Biochemist: The target is a thermonuclease family protein from Bacillaceae.

Target sequence: MNININTMEDLLYWYSAHVDRIIDGDTVVFSDLDLGFELVFKNKHGRLLGINAPELHAKDEETRFKANVSKEYLASRLTGQDVIIHSKEVDDFGRILCDVYLKEEYINQTILAEGYAVVFEPK

Starting minibinder sequence: GKITKKEVKKLVKKVSKGLKTLDEKIAVYMVEEIFFMAVDRNGNLSISFKEIMKKIPKFLKMFNKEQQKEIKKKTLKLIEKVLKEYEKLQ

Structure prediction before any mutation:
Amino acid sequence: MNININTMEDLLYWYSAHVDRIIDGDTVVFSDLDLGFELVFKNKHGRLLGINAPELHAKDEETRFKANVSKEYLASRLTGQDVIIHSKEVDDFGRILCDVYLKEEYINQTILAEGYAVVFEPK
Amino acid sequence: GKITKKEVKKLVKKVSKGLKTLDEKIAVYMVEEIFFMAVDRNGNLSISFKEIMKKIPKFLKMFNKEQQKEIKKKTLKLIEKVLKEYEKLQ
Repeated sequence: MNININTMEDLLYWYSAHVDRIIDGDTVVFSDLDLGFELVFKNKHGRLLGINAPELHAKDEETRFKANVSKEYLASRLTGQDVIIHSKEVDDFGRILCDVYLKEEYINQTILAEGYAVVFEPK
Repeated sequence: GKITKKEVKKLVKKVSKGLKTLDEKIAVYMVEEIFFMAVDRNGNLSISFKEIMKKIPKFLKMFNKEQQKEIKKKTLKLIEKVLKEYEKLQ
């Protein structure tokens, strides 16, 4: 997938970030989030748009196992990596709602395709 | 009980020190879930081979055939190591 930038507005929503760790299969901690202009946010939580991972603390053993697998998969791809994120909003918990790209790979789509998360449909 | 799920996690973590690959880490979580079942039933890590072999296929269905083979192998080895370490604590 190629990122296509046609306007100045397109540039305002793309950020470089460094991934520190994975909370669960849809939540990432960025140690550095580069806003440009020598502004860097530290330790911001990102929530992968459009997907929902199984709950880590589910009572059901199968769901809990799938949740840990999902988390480890995302960690195997992103921990310690530099990523590009696309984000236009923050949720009620202060998490950056984002599409995450590792090089040219759209990770939100990859985790769905691999079966480690399901589509999240708002409402 | 004699051992809690939290103590199972600590024991498994001790035995799995140095495991790095995705398949190895998946095996760790599978072993945890298998022993959580034993703890729920008995309060200890007593579990038969038959019970283990019933549980493993249920978890493996989400993986492709190549992963299933490797994860199963690593899971069985790790179960054996955990039981040996648990025996030392008895």

Structural biologist: Every structure and effect we discuss comes from computer prediction, not measurement.

Biochemist: What does N44D do to the binder in the first trial?

Structural biologist: It ranks far higher than the start and becomes the baseline. Position 44 lies in a loop, where neither asparagine nor the negatively charged aspartate keeps contact with the target, so the contacts don't explain the gain.

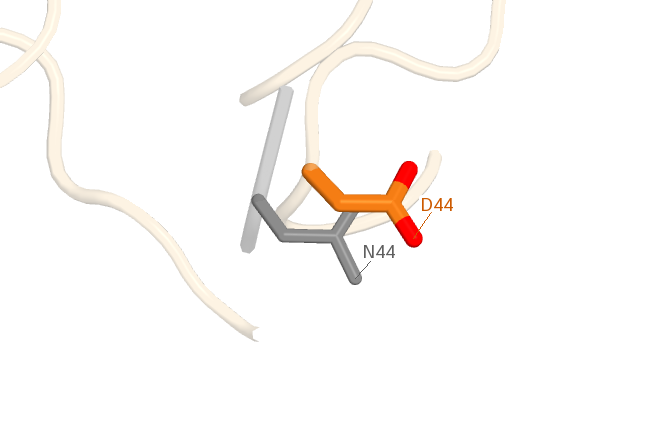
The binder's N44D edit, old side chain gray and new orange; target residues, blue in close-ups, are too distant to appear. Each close-up shows one of several predicted models, with close polar atoms joined by dashes; the text counts only contacts that most of the models share.

Biochemist: What about Y29H with F63Y?

Structural biologist: That pair ranks far lower and is dropped. In the baseline, Y29 on helix 2 lies against the target's F65, N68 and E72, hydrogen bonding to E72, while loop residue F63 meets the target's F65 and V69. The variant cannot be placed reliably. A smaller ring at 29 or a hydroxyl at 63 might disturb this packing.

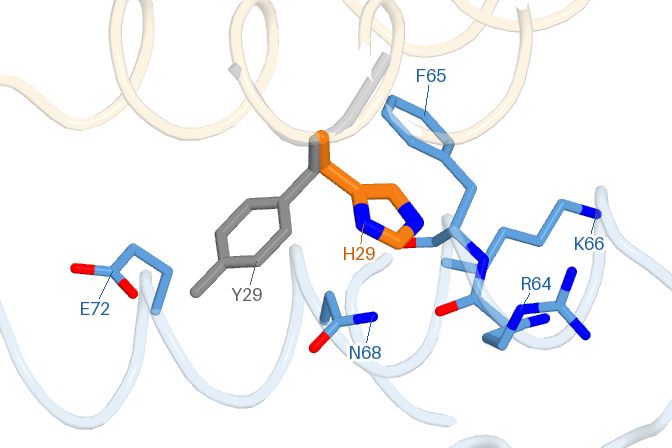
Y29H laid onto the earlier design's pose, with target residues R64, F65, K66, N68 and E72.

Biochemist: And L22N alone?

Structural biologist: It ranks far lower, so leucine stays. L22, on helix 2, rests against the target's E72 and Y73. The asparagine variant has no dependable pose, but I infer that a small polar amide is a poor substitute for leucine's greasy surface beside that tyrosine.

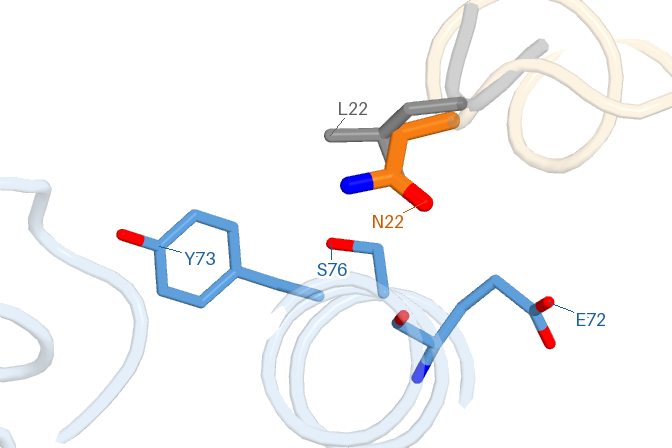
L22N laid onto the earlier design's pose, with target residues E72, Y73 and S76.

Biochemist: How do K58R and Q67K fare together?

Structural biologist: They rank higher, and both join the baseline. Before and after, position 58 on helix 3 only grazes the target's E62, and position 67 on helix 4 only grazes its Y116. Arginine or the added positive charge may suit this acidic site, but the contacts single out neither edit.

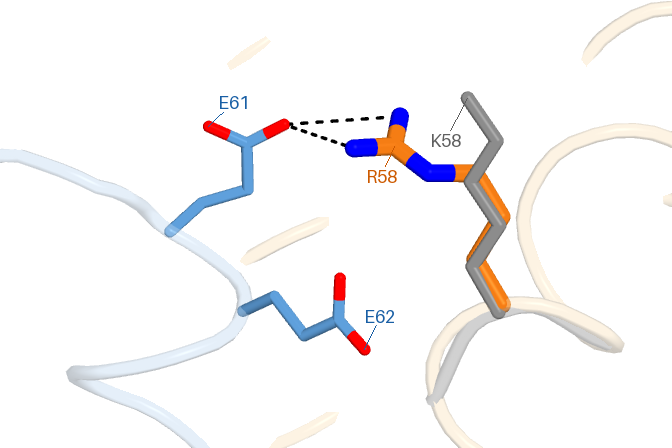
K58R with target residues E61 and E62.

Biochemist: What happens with E33H and L60I?

Structural biologist: The design ranks far lower, and neither is kept. E33 on helix 2 sits against the target's E61 and R64, forming a salt bridge with R64, whereas L60 on helix 3 has no lasting target contact. The new arrangement is uncertain. Losing the charge pair is a plausible cause, though isoleucine could also unsettle the binder's fold.

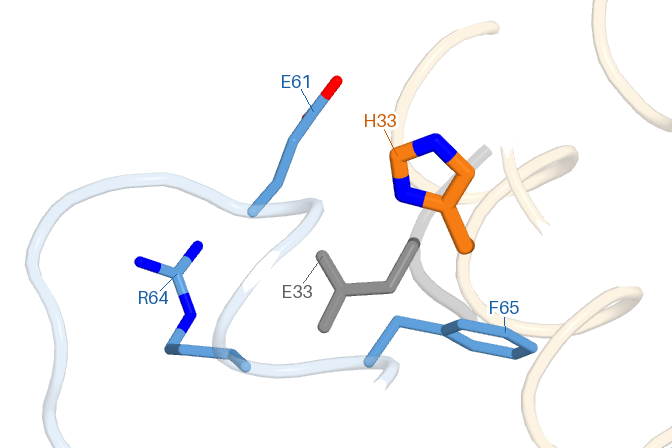
E33H with target residues E61, R64 and F65.

Biochemist: And the trial combining K61S and M62T?

Structural biologist: It ranks far lower, leaving the baseline unchanged. The binder's M62 reaches from a loop to the target's K66, V69 and Y116, but threonine merely brushes K66. The binder's F63 also trades the target's F65 and V69 for Y116. On helix 3, K61S removes a faint contact with the target's E62. Threonine may be too short to fill methionine's space, though its effect isn't isolated.

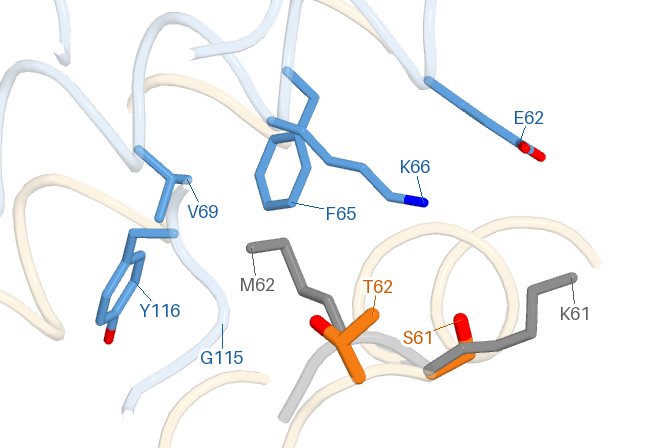
M62T and K61S with target residues E62, F65, K66, V69, G115 and Y116.

Biochemist: Where does Y29L with F59G rank?

Structural biologist: Far lower, so both are discarded. The binder's F59, on helix 3, lies across the target's E61, E62 and F65, and Y29 meets that same F65. There is no trustworthy pose for the variant. Leucine cannot supply Y29's hydrogen bond, while glycine removes a whole side chain and tends to loosen helices, so either could be responsible.

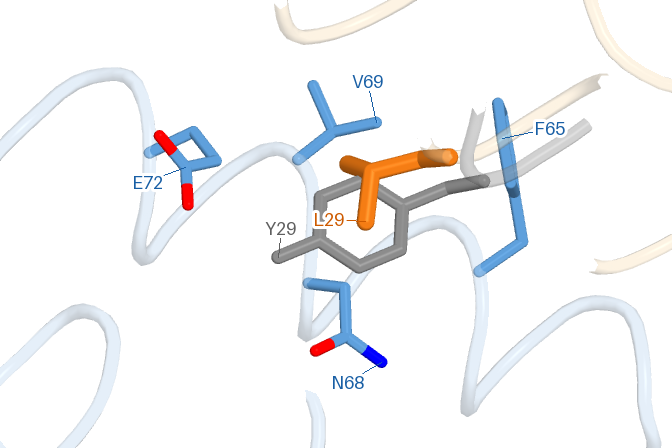
Y29L with target residues F65, N68, V69 and E72.

Biochemist: What comes of M62F with F63V?

Structural biologist: This variant ranks lower and is set aside. Phenylalanine at binder position 62 keeps the target's K66 but exchanges V69 and Y116 for E62 and F65. Valine at 63 retains the target's F65 and loses V69. Both residues remain hydrophobic, yet neither reaches V69, which suggests that shape matters in this loop.

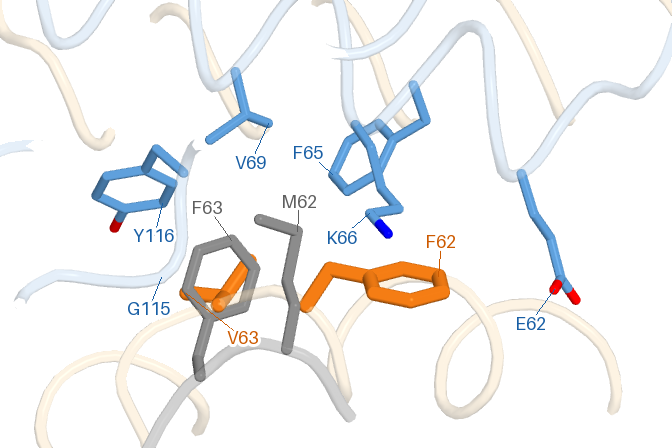
M62F and F63V with target residues E62, F65, K66, V69, G115 and Y116.

Biochemist: How about K25R and K67Y?

Structural biologist: They rank lower, so both lysines stay. K25 on helix 2 forms a salt bridge with the target's E72; arginine still touches E72 but lacks the bridge, despite its similar charge. Tyrosine at 67 skims the target's Y116, as lysine does. The missing bridge or the reduced positive charge could account for the drop.

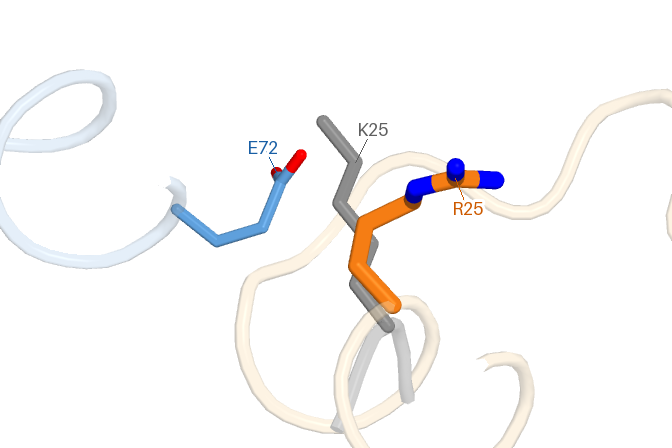
K25R with target residue E72.

Biochemist: What do E33A and F59I do?

Structural biologist: Together they rank far lower, and the baseline holds. Alanine cannot reproduce E33's salt bridge to the target's R64, and isoleucine lacks the flat ring that F59 sets against the target's E61, E62 and F65. Either loss may matter, but the prediction is too unsure to show new contacts.

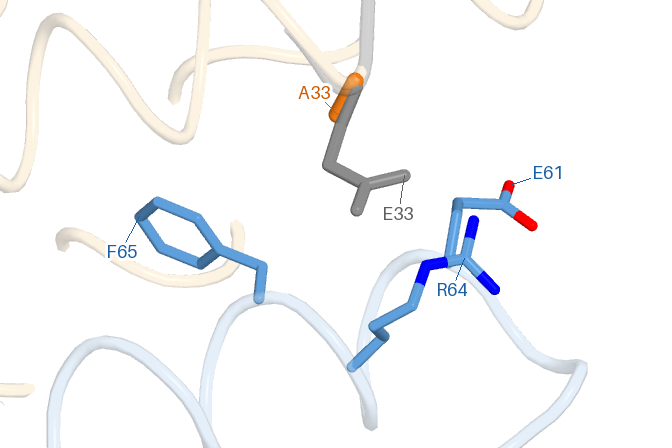
E33A laid onto the earlier design's pose, with target residues E61, R64 and F65.

Biochemist: And K67Q with E87K?

Structural biologist: The result ranks far lower and isn't carried forward. Both positions are on helix 4, where K67 hardly reaches the target's Y116 and E87 has no consistent target partner. The variant's placement is unresolved, and those sparse contacts don't explain so large a fall.

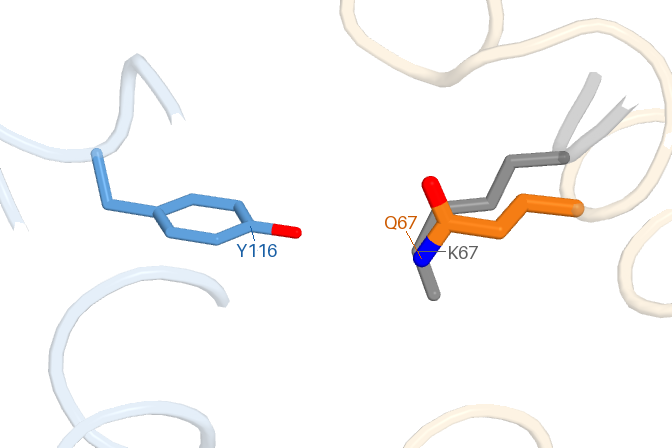
K67Q with target residue Y116.

Biochemist: What does F63W do by itself?

Structural biologist: It ranks about level with the baseline, which keeps phenylalanine. Tryptophan preserves the contacts with the target's F65 and V69 and adds a hydrogen bond to its Y116, while the binder's M62 loses touch with the target's K66. There seems to be room for a larger ring, with the gain and loss perhaps cancelling.

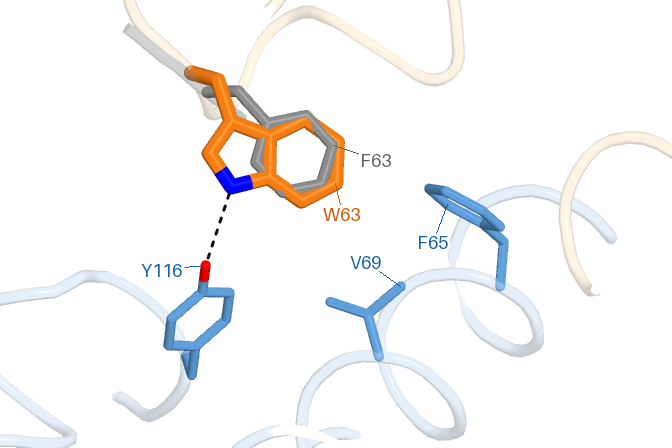
F63W with target residues F65, V69 and Y116.

Biochemist: How does R58H with M62L compare?

Structural biologist: It ranks lower, and neither edit is adopted. Histidine loses arginine's glancing contact with the target's E62. Leucine keeps the target's V69 and Y116 but not K66. Nearby, the binder's F63 gains the target's Y116, and F59 parts from the target's E62. Methionine's flexible, unbranched chain may fit better, although R58H could contribute.

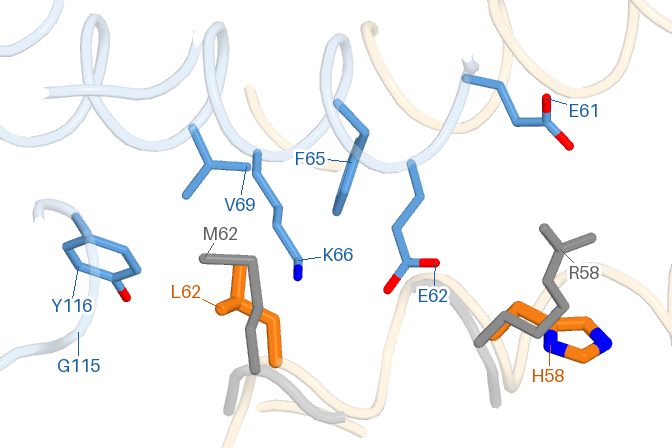
M62L and R58H with target residues E61, E62, F65, K66, V69, G115 and Y116.

Biochemist: What about M53Q and K55Q?

Structural biologist: The pair ranks higher and enters the baseline. Neither of these helix 3 positions holds a steady target contact before or after. K55 pairs with the target's E61 in the starting design, but that salt bridge is already absent going into this trial. The contacts leave the improvement unexplained.

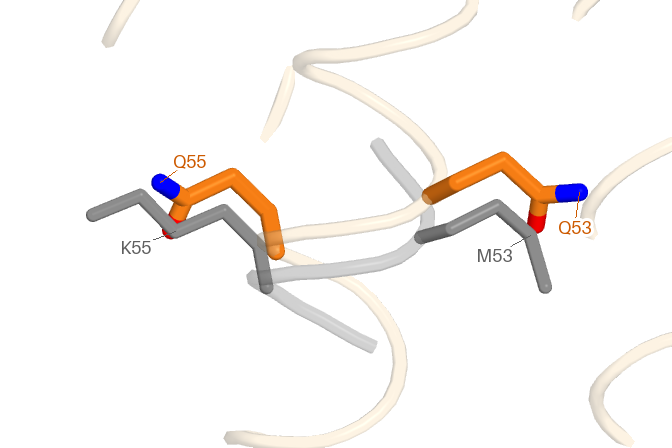
K55Q and M53Q, with no target residue near enough to draw.

Biochemist: And Y29D on its own?

Structural biologist: Far lower is where it ranks, so tyrosine remains. Aspartate still touches the target's F65, but gives up the packing with N68 and E72 and the hydrogen bond, and puts a negative charge near E72. The binder's K25 also loses its contact and salt bridge with that glutamate. Repulsion probably compounds the loss of the ring.

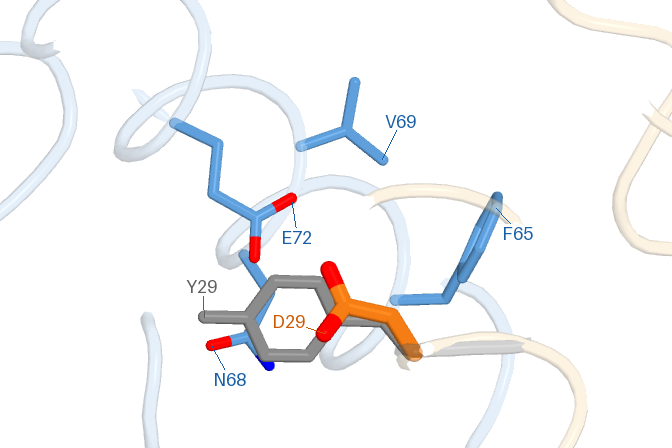
Y29D with target residues F65, N68, V69 and E72.

Biochemist: How does the trial of M30I and F59E turn out?

Structural biologist: It ranks far lower, and both edits are dropped. M30 on helix 2 and F59 both lean on the target's F65 in the baseline. The variant has no reliable pose, but glutamate at 59 would presumably face the target's acidic E61 and E62 while removing a ring from beside F65. Branching at 30 may also cost something.

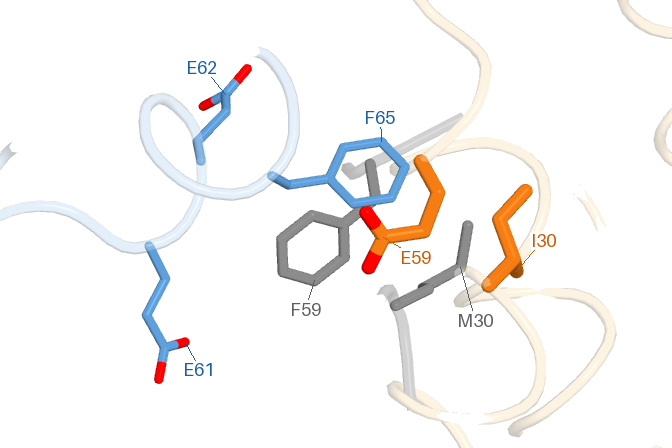
F59E and M30I with target residues E61, E62 and F65.

Biochemist: What is the effect of R58D?

Structural biologist: The design ranks far lower, so arginine is retained. In the current baseline, R58 forms a salt bridge with the target's E62. The variant's contacts are uncertain, but aspartate is shorter and oppositely charged, so it likely turns an attraction into a repulsion.

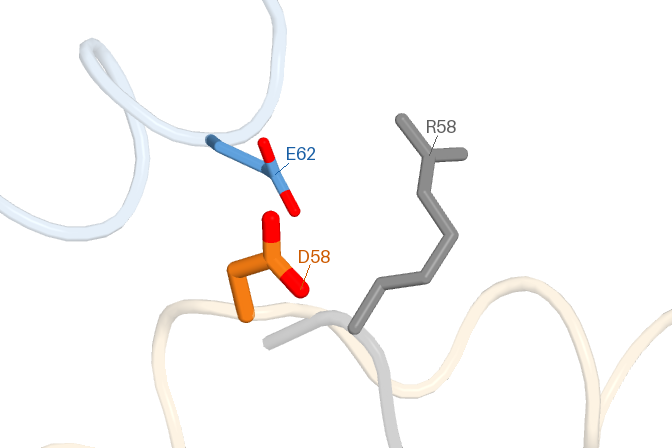
R58D laid onto the earlier design's pose, with target residue E62.

Biochemist: Which design is best overall?

Structural biologist: The one carrying N44D, M53Q, K55Q, K58R and Q67K. It ranks far higher than the start, and its interface is predicted with confidence.

Final sequence: GKITKKEVKKLVKKVSKGLKTLDEKIAVYMVEEIFFMAVDRNGDLSISFKEIQKQIPRFLKMFNKEKQKEIKKKTLKLIEKVLKEYEKLQ

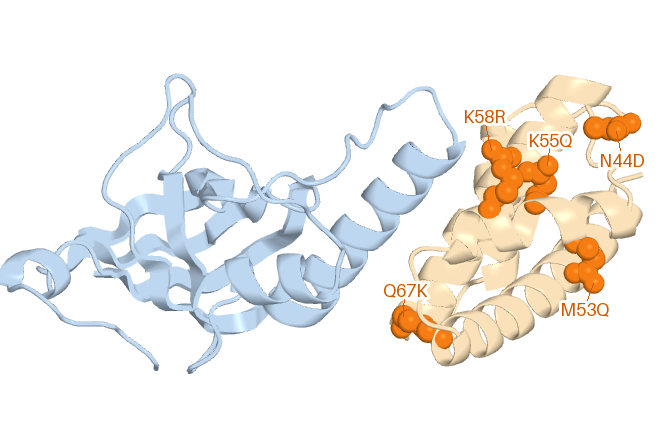
The whole final complex, target pale blue and binder pale orange, with side chains that differ from the start as orange spheres.

Biochemist: So what does this target want from a binder?

Structural biologist: The predictions favor a hydrophobic cluster around the target's F65 and V69, supplied by the binder's I26, Y29, M30, F59, M62 and F63. They favor tyrosine at 29, which also hydrogen bonds to the target's E72, and leucine at 22 against the target's Y73. Position 63 accepts phenylalanine or tryptophan. Phenylalanine at 59 and methionine at 62 also look preferable, though that evidence comes only from paired edits.

Around the cluster, the predictions favor complementary charges: the binder's K25 with the target's E72, E33 with the target's R64, and R58 with the target's E62. They argue against acidic side chains facing those target glutamates, and against making the hydrophobic contacts smaller or much more polar. The gains come from positions with little or no target contact when edited, so the favored approach is to preserve the central packing and explore outside it, where edits can still rank lower as well as higher.